# Substitutions in a minibinder against a T9SS type A sorting domain-containing protein

The target was a T9SS type A sorting domain-containing protein from a Bacteroidota bacterium.

Target sequence: MGLDEDLTASSVQLKLFPNPATNHINLQTTGFKNSTITILNTMGQTVFTSNLSEAQNQTTINISKLSSGVYFIKVNDNENAVTLKFVKQ

Starting binder sequence: QSFFEKLKEIERSKDGSLRLYEDKNGNYYIEFRSKKKVLGQGPFTEKEAKSFLRKAKNFEDFQRLLLSQ

Co-folded model of the target and the binder:
């Protein structure tokens, strides 16, 4: 199956950088509709949450207050969910 | 333009789904494209990035590899 360049109108994109991160992370998002951003620690506890309007295609989150360690970031709307891992230094 | 659109693509997998990018400083970034979802992350070392090109067969494999780092 050819997956290259063949995105549907309902496709979603999530790109995270930098990883590792020190004080902030950047999210590039496309296709999500009024989504929720959730950051979880390794125990599954939510340490950050915010809403993302469908007009936003880039969001910066200040993580300077998080302890150093491994975190998971999830972006979801009613139809899609995507999770990535990042390391806070 | 978005951050990944400014990067230079330098390599892709045979089916084109996994793509390797480089910024002006020599940092590497990876993108996996499927029909429904695209994921991207970086920076990685060149060795890490090339390893993804060899190992990731599909979206689920790519996501698992990213989560296991």
């Amino acid at each position: 199956m050819g997956l290259d360049e063949d995105l549907t109108a309902s496709s979603v994109q999530l790109k995270l950088f930098p990883n590792p991160a020190t004080n902030h992370i950047n999210l590039q998002t496309t296709g999500f509709k009024n989504s929720t951003i959730t950051i979880l620690n390794t125990m599954g506890q939510t340490v950050f949450t915010s809403n993302l309007s469908e007009a936003q295609n880039q969001t910066t989150i200040n993580i300077s207050k998080l302890s150093s360690g491994v975190y998971f970031i999830k972006v979801n709307d009613n139809e899609n969910a995507v999770t990535l891992k990042f390391v806070k230094q | 333009q978005s951050f990944f659109e400014k990067l230079k693509e330098i390599e892709r997998s045979k089916d084109g789904s996994l793509r390797l990018y480089e910024d002006k400083n020599g940092n590497y970034y990876i993108e996996f494209r499927s029909k429904k979802k695209v994921l991207g992350q970086g920076p990685f070392t060149e060795k890490e990035a090339k390893s993804f090109l060899r190992k990731a067969k599909n979206f689920e494999d790519f996501q698992r590899l990213l989560l296991s780092q």

All structures and binding effects described here were predicted by computation, and none was measured in a laboratory.

## 1. Phe3, Val38 and Leu67

The first mutant of the binder had glutamine in place of Phe3, asparagine in place of Val38 and methionine in place of Leu67. In the starting design, Phe3 lay against target Phe17, Val38 against target Leu7 and Gln13, and Leu67 against target Leu84 and Lys85.

The mutant was predicted to bind far worse, so the starting design remained the parent. No reliable binding geometry emerged. Making two nonpolar contact residues polar was a plausible cause, though no substitution was isolated.

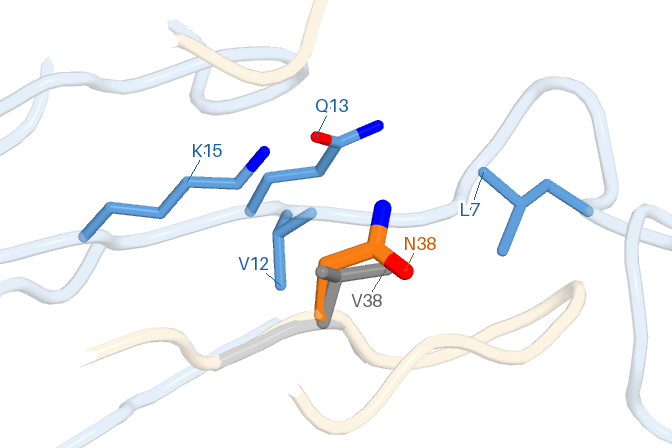
Asparagine (orange) in place of Val38 (gray), overlaid on the parent's pose, with target Leu7, Val12, Gln13 and Lys15 in blue. These views use one predicted model apiece and draw its polar contacts as dashes; the text counts only contacts that most of the models share.

## 2. Glu31

This mutant carried tyrosine in place of Glu31, a strand residue that rested against target Lys15 and formed a salt bridge with it.

The substitution was predicted to destabilize the complex greatly, and the binder's position became uncertain. Tyrosine is bulky and neutral, so the lost charge pairing, crowding or both probably explained the result.

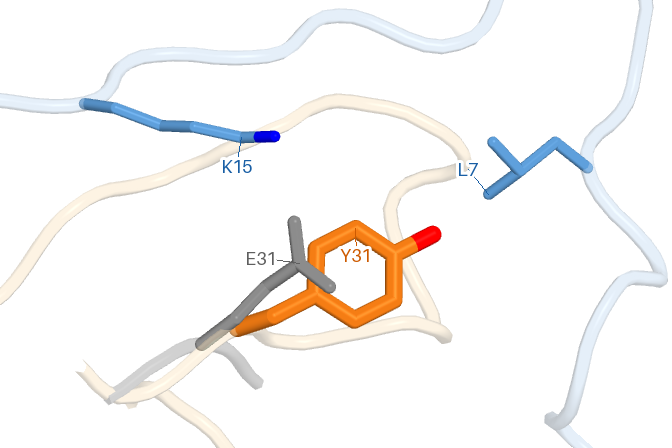
Tyrosine in place of Glu31, overlaid on the parent's pose near target Leu7 and Lys15.

## 3. Arg12, Arg19 and Gln41

The binder received glutamate in place of Arg12, serine in place of Arg19 and glutamate in place of Gln41. Arg12 had no lasting target contact, while Arg19 formed a salt bridge with target Asp4. Gln41 touched target Leu16 and Asn19 and hydrogen-bonded to the backbone of target Lys85.

The set was computed to be highly unfavorable, with no dependable interface. Serine cannot keep a salt bridge, and glutamate lacks glutamine's hydrogen-bond donor, so either loss could have contributed.

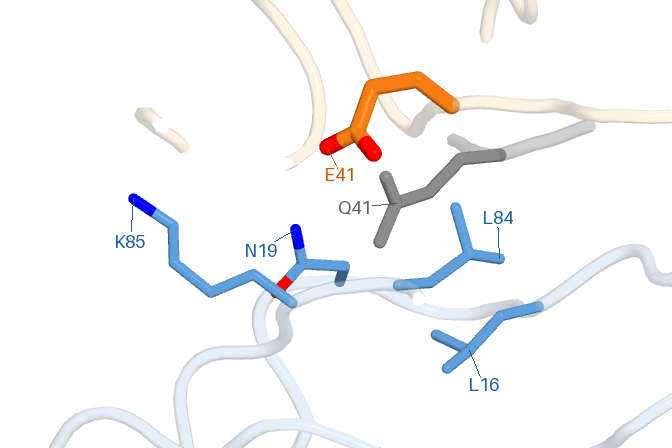
Glutamate in place of Gln41, overlaid on the parent's pose among target Leu16, Asn19, Leu84 and Lys85.

## 4. Phe3, Lys35 and Leu39

Here the binder had alanine in place of both Phe3 and Leu39, and histidine in place of Lys35. Phe3 had touched target Phe17, Leu39 had met target Val82 and Leu84, and Lys35 had formed a salt bridge with target Asp6.

These substitutions were predicted to weaken binding severely, and the model could not place the binder reliably. The two alanines removed much nonpolar surface, a likely cost that could not be separated from that of the histidine.

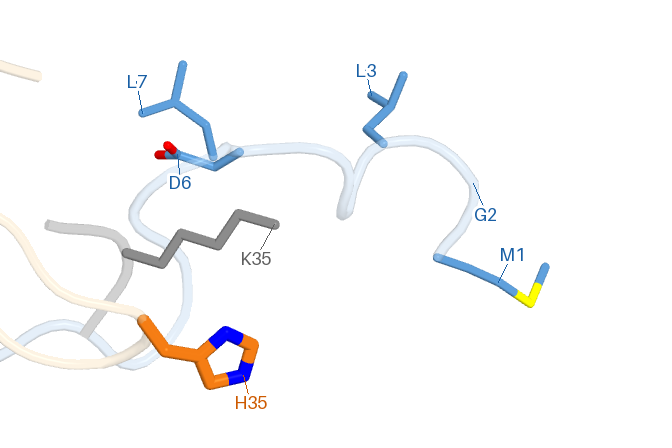
Histidine in place of Lys35, with target Leu3, Asp6 and Leu7.

## 5. Pro43

The only substitution was asparagine in place of Pro43, a binder loop residue that sat against target Pro18.

It was predicted to be very damaging, and the complex had no well-defined arrangement. Proline offers a nonpolar ring and restrains the backbone. A flexible, polar asparagine probably gave up both the fit against the target and the loop's shape.

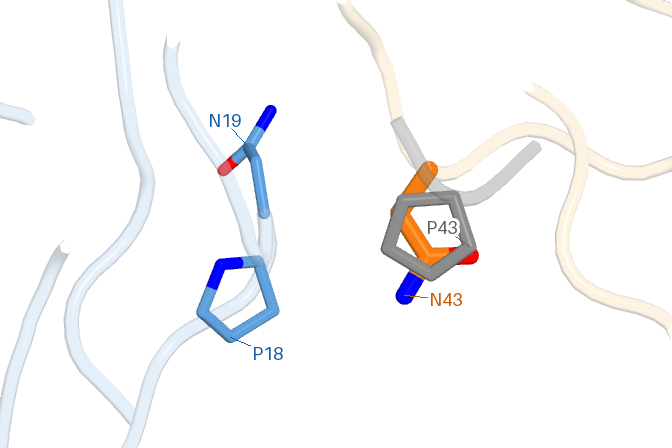
Asparagine in place of Pro43, overlaid on the parent's pose beside target Pro18 and Asn19.

## 6. Ser2, Phe3 and Arg12

This mutant combined isoleucine in place of Ser2, histidine in place of Phe3 and asparagine in place of Arg12. Ser2 had hydrogen-bonded to target Gln28, Phe3 had leaned on target Phe17, and Arg12 had no regular target partner.

Much weaker binding was predicted, without a trustworthy picture of the new contacts. Isoleucine's side chain cannot form hydrogen bonds and histidine is more polar than phenylalanine, so the binder's N-terminus may have lost its hold.

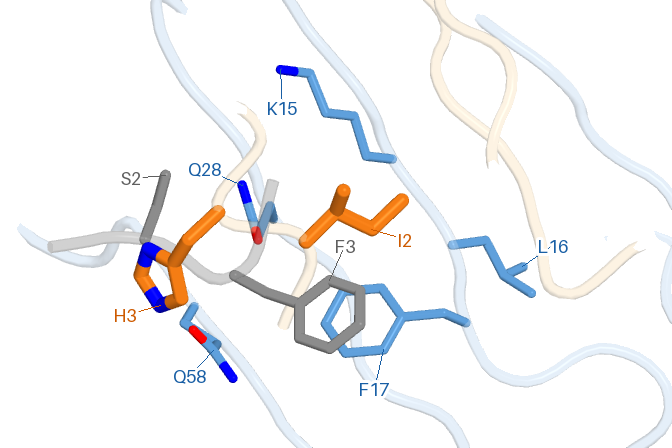
Isoleucine in place of Ser2 and histidine in place of Phe3, overlaid on the parent's pose near target Phe17 and Gln28.

## 7. Arg33, Leu67 and Ser68

The substitutions were glutamine in place of Arg33, lysine in place of Leu67 and leucine in place of Ser68. Arg33 had sat near the like charge of target Lys15. In the binder's second helix, Leu67 had rested on target Leu84 and Lys85, and Ser68 had grazed the latter.

The mutant was predicted to bind worse. Gln33 and Leu68 made no persistent target contact, and Lys67 kept only the backbone hydrogen bond to target Lys85. Losing Leu67's packing may have outweighed both the relief of charge repulsion and new packing between binder Ser2 and target Gln28.

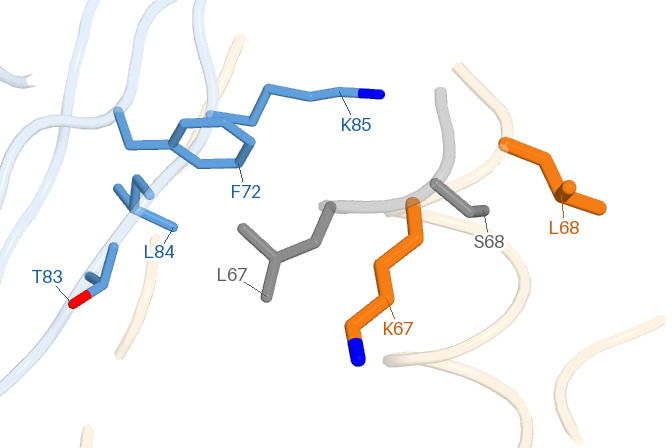
Lysine in place of Leu67 and leucine in place of Ser68, with target Phe72, Thr83, Leu84 and Lys85.

## 8. Arg19, Lys36 and Val38

The binder carried glutamine in place of Arg19 and leucine in place of both Lys36 and Val38. Arg19 had paired with target Asp4, and Lys36 had hydrogen-bonded to target Ser10. Val38 had touched target Leu7 and Gln13 while its backbone paired with target Val12 and Leu14.

The combination was predicted to destabilize the complex strongly, leaving no convincing binding mode. Beyond the lost salt bridge, leucine favors strands less than β-branched valine does, which may have loosened the backbone pairing.

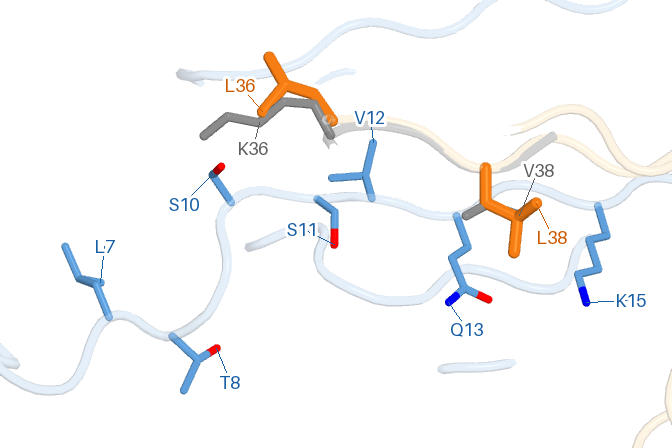
Leucine in place of both Val38 and Lys36, with target Leu7, Ser10, Val12 and Gln13.

## 9. Lys36, Gly40 and Gln69

This mutant had arginine in place of Lys36, alanine in place of Gly40 and arginine in place of Gln69. Lys36 had hydrogen-bonded with target Ser10 and Val12, Gly40's backbone with target Leu14 and Leu16, and Gln69's backbone with target Lys85.

The result was computed to be very unfavorable, and the contacts could not be established. Even a methyl group at position 40 might have crowded the paired strands, although the arginines could also have mattered.

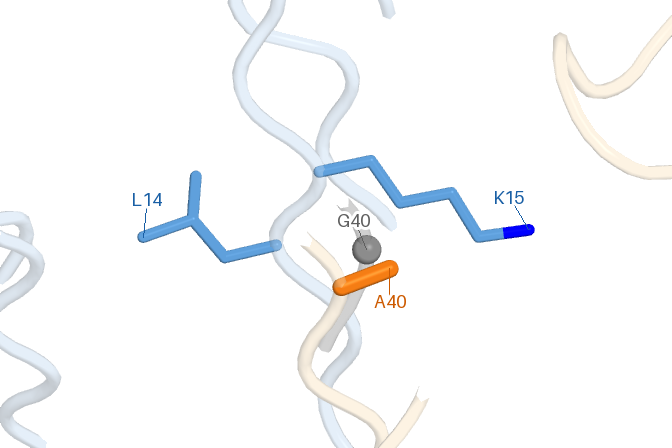
Alanine in place of Gly40, beside target Leu14 and Lys15.

## 10. Asp15, Gly16 and Lys35

The binder's loops received glycine in place of Asp15 and alanine in place of both Gly16 and Lys35. Only Lys35 had engaged the target consistently, through a salt bridge to target Asp6 and a backbone hydrogen bond with target Thr8.

The mutant was predicted to bind far worse and had no settled position on the target. Moving a glycine may have strained the binder's turn, and removing the lysine's charge may have added to the cost.

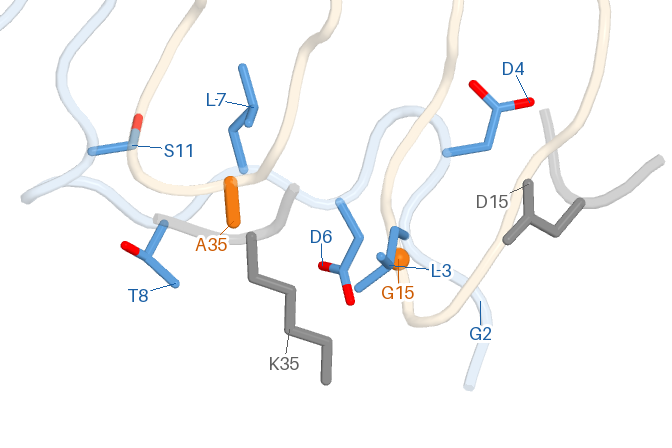
Alanine in place of Lys35 and glycine in place of Asp15, overlaid on the parent's pose near target Asp4, Asp6 and Thr8.

## 11. Leu39

The binder had glutamate in place of Leu39, a strand residue that lay against target Val82 and Leu84.

This was predicted to weaken binding sharply, and no credible docked structure resulted. The likely reason was the cost of stripping water from a carboxylate beside two hydrophobic side chains.

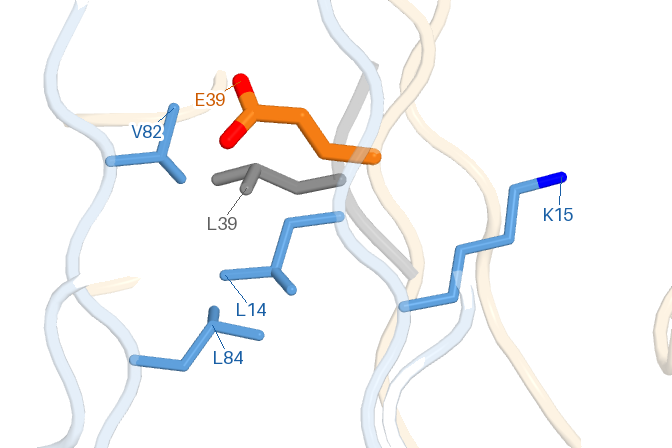
Glutamate in place of Leu39, overlaid on the parent's pose near target Leu14, Val82 and Leu84.

## 12. Phe4, Glu22 and Lys35

This mutant carried tryptophan in place of Phe4, lysine in place of Glu22 and proline in place of Lys35. Phe4 had contacted target Lys15 and Phe17, with a backbone hydrogen bond to target Gln28. Glu22 had no stable target contact, and Lys35 had engaged target Asp6 and Thr8.

The set was predicted to stabilize the complex, and this mutant became the parent. Trp4 retained Phe4's contacts, and Lys22 found no steady target partner. Pro35 kept the backbone bond with target Thr8 but lost the salt bridge, while binder Phe3 lost its backbone bond to target Gln28. A larger ring or a stiffer loop may have repaid those losses, but neither was tested alone.

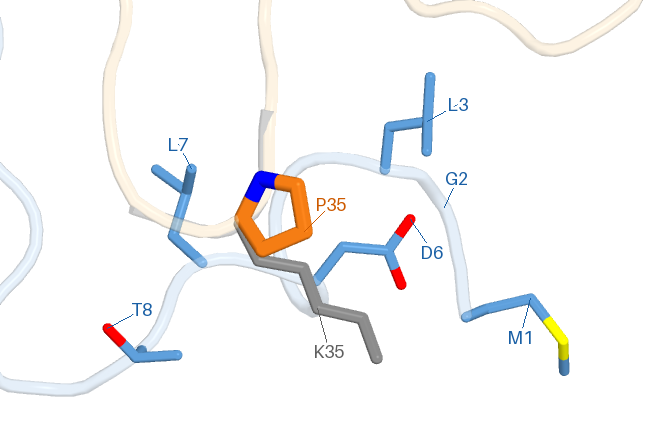
Proline in place of Lys35, with target Asp6, Leu7 and Thr8.

## 13. Ser2, Ile30 and Ser68

The new parent received asparagine in place of Ser2, threonine in place of Ile30 and alanine in place of Ser68. Ser2 had hydrogen-bonded to target Gln28, Ile30 had no sustained target contact, and Ser68 had only brushed target Lys85.

Together they were predicted to be advantageous, and all three were carried forward. Asn2 both hydrogen-bonded to target Gln28 and nestled against it, while Thr30 and Ala68 added no contacts. The longer amide may have fitted that glutamine better, though its share of the gain was unknown.

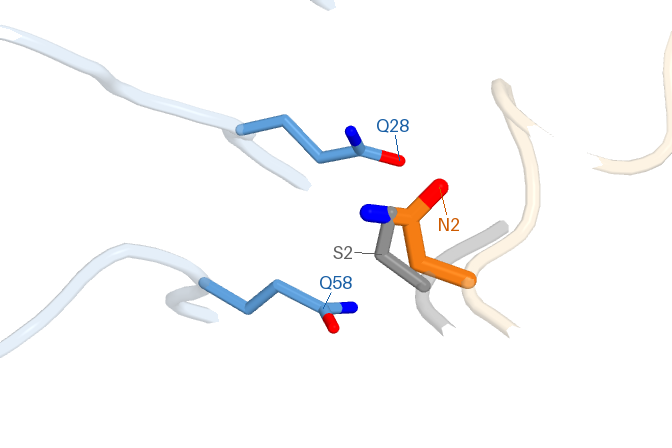
Asparagine in place of Ser2, with target Gln28 and Gln58.

## 14. Phe59

The single substitution was leucine in place of Phe59, which sat in the binder's second helix without a lasting target contact.

It was predicted to strengthen binding, making this mutant the parent. Leu59 also stayed off the target, and binder Leu39 lost its contact with target Leu84. The contacts did not explain the gain; a change in the binder's own packing was one possibility.

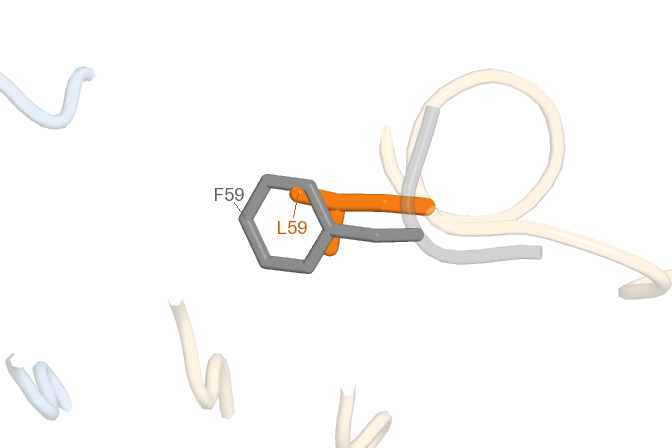
Leucine in place of Phe59, with no target residue near enough to be drawn.

## 15. Tyr21, Lys36 and Gln69

The binder had arginine in place of Tyr21, tryptophan in place of Lys36 and glutamate in place of Gln69. In this parent, Tyr21 had no steady target partner, Lys36 shared a backbone hydrogen bond with target Val12, and Gln69 skimmed target Lys85.

The trio was predicted to be severely damaging, and the interface was left unresolved. Arginine might have disturbed the binder's sheet, or tryptophan the loop leading into its pairing strand.

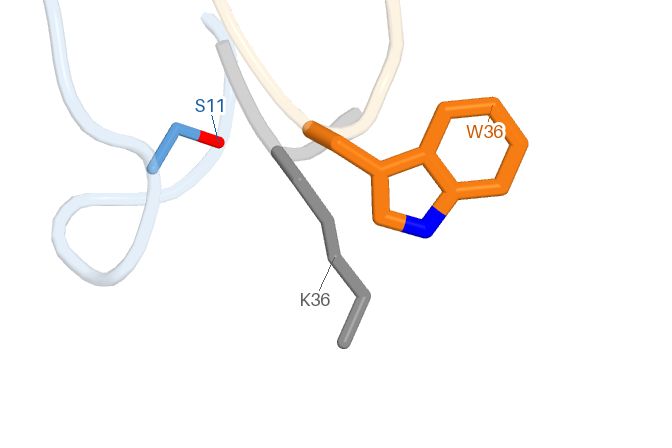
Tryptophan in place of Lys36, beside target Ser11.

## 16. Phe3, Pro43 and Gln69

This mutant had tryptophan in place of both Phe3 and Gln69, and glutamine in place of Pro43. Phe3 had lain against target Phe17 and Pro43 against target Pro18, while Gln69 had only just reached target Lys85.

It was predicted to bind much worse, with no clear orientation on the target. Since replacing Pro43 alone had been computed to be unfavorable, losing that ring was a reasonable suspect, and the tryptophans' effects remained unknown.

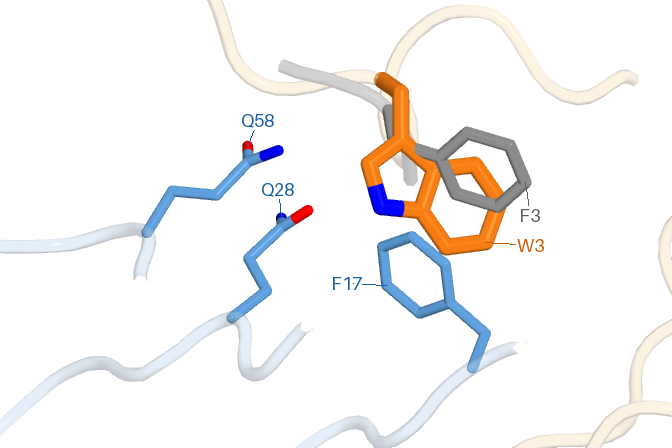
Tryptophan in place of Phe3, overlaid on the parent's pose near target Phe17, Gln28 and Gln58.

## 17. Gly40

The binder carried leucine in place of Gly40, whose backbone had hydrogen-bonded with target Leu14 and Leu16.

This substitution alone was predicted to destabilize the complex greatly, and no reliable placement was found. There was probably no room for a side chain where the strands met, which also fitted the alanine in mutant 9.

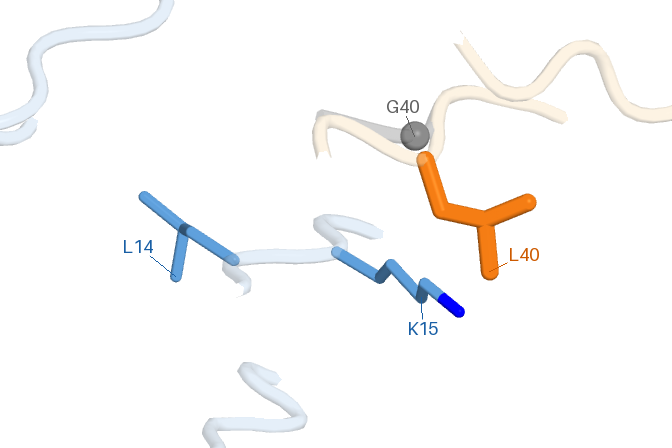
Leucine in place of Gly40, overlaid on the parent's pose beside target Leu14 and Lys15.

## 18. Arg33, Pro35 and Leu39

The substitutions were lysine in place of Arg33, glutamate in place of Pro35 and phenylalanine in place of Leu39. In the parent, Arg33 rested against target Asp4, Pro35 lightly touched target Thr8 and Ser11, and Leu39 met target Val82.

The mutant was computed to be far less favorable, and its contacts were uncertain. Glutamate may have loosened the loop or been repelled by the target's acidic N-terminal stretch, and phenylalanine may have been too bulky.

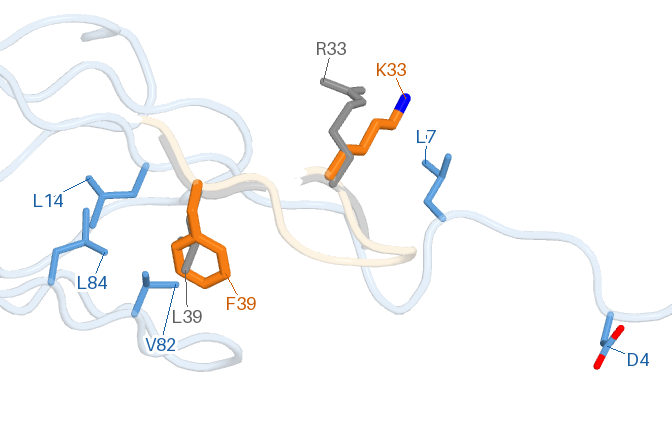
Phenylalanine in place of Leu39 and lysine in place of Arg33, with target Asp4, Leu7, Leu14, Val82 and Leu84.

## The resulting design and what the target wants

The best design was mutant 14, predicted to bind far better than the start through a confidently modelled interface. It carried Trp4, Lys22 and Pro35 from mutant 12, Asn2, Thr30 and Ala68 from mutant 13, and its own Leu59.

Final binder sequence: QNFWEKLKEIERSKDGSLRLYKDKNGNYYTEFRSPKKVLGQGPFTEKEAKSFLRKAKNLEDFQRLLLAQ

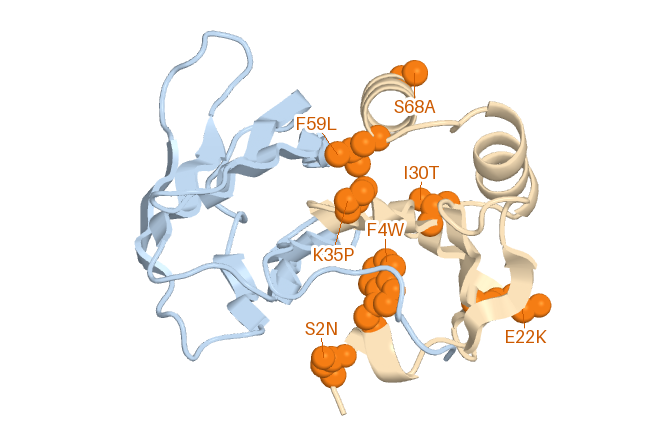
The whole final complex, with the target pale blue, the binder pale orange and side chains that differ from the start as orange spheres.

The predictions favored a binder whose residues 36 to 42 ran alongside the target, pairing backbone to backbone with target Val12, Leu14, Leu16 and Asn19. In and beside that stretch, single substitutions supported glycine at binder position 40, a nonpolar leucine at 39 against target Val82, and proline at 43 against target Pro18. They also supported glutamate at 31 opposite target Lys15.

Other preferences rested on contacts and combined substitutions, so they were less certain. The favored binder had aromatic rings at 3 and 4 against target Phe17, and a hydrogen-bonding side chain at 2 for target Gln28. It kept Arg19 for target Asp4, Val38 against target Leu7 and Gln13, Gln41 beside target Leu16 and Asn19, and Leu67 against target Lys85. The salt bridge to target Asp6 was dispensable in at least one combination, and Leu59 showed that a position off the interface could improve predicted binding.

The predictions argued most clearly against bulk at binder position 40, a negative charge at 39, a neutral aromatic at 31 and a flexible polar residue at 43.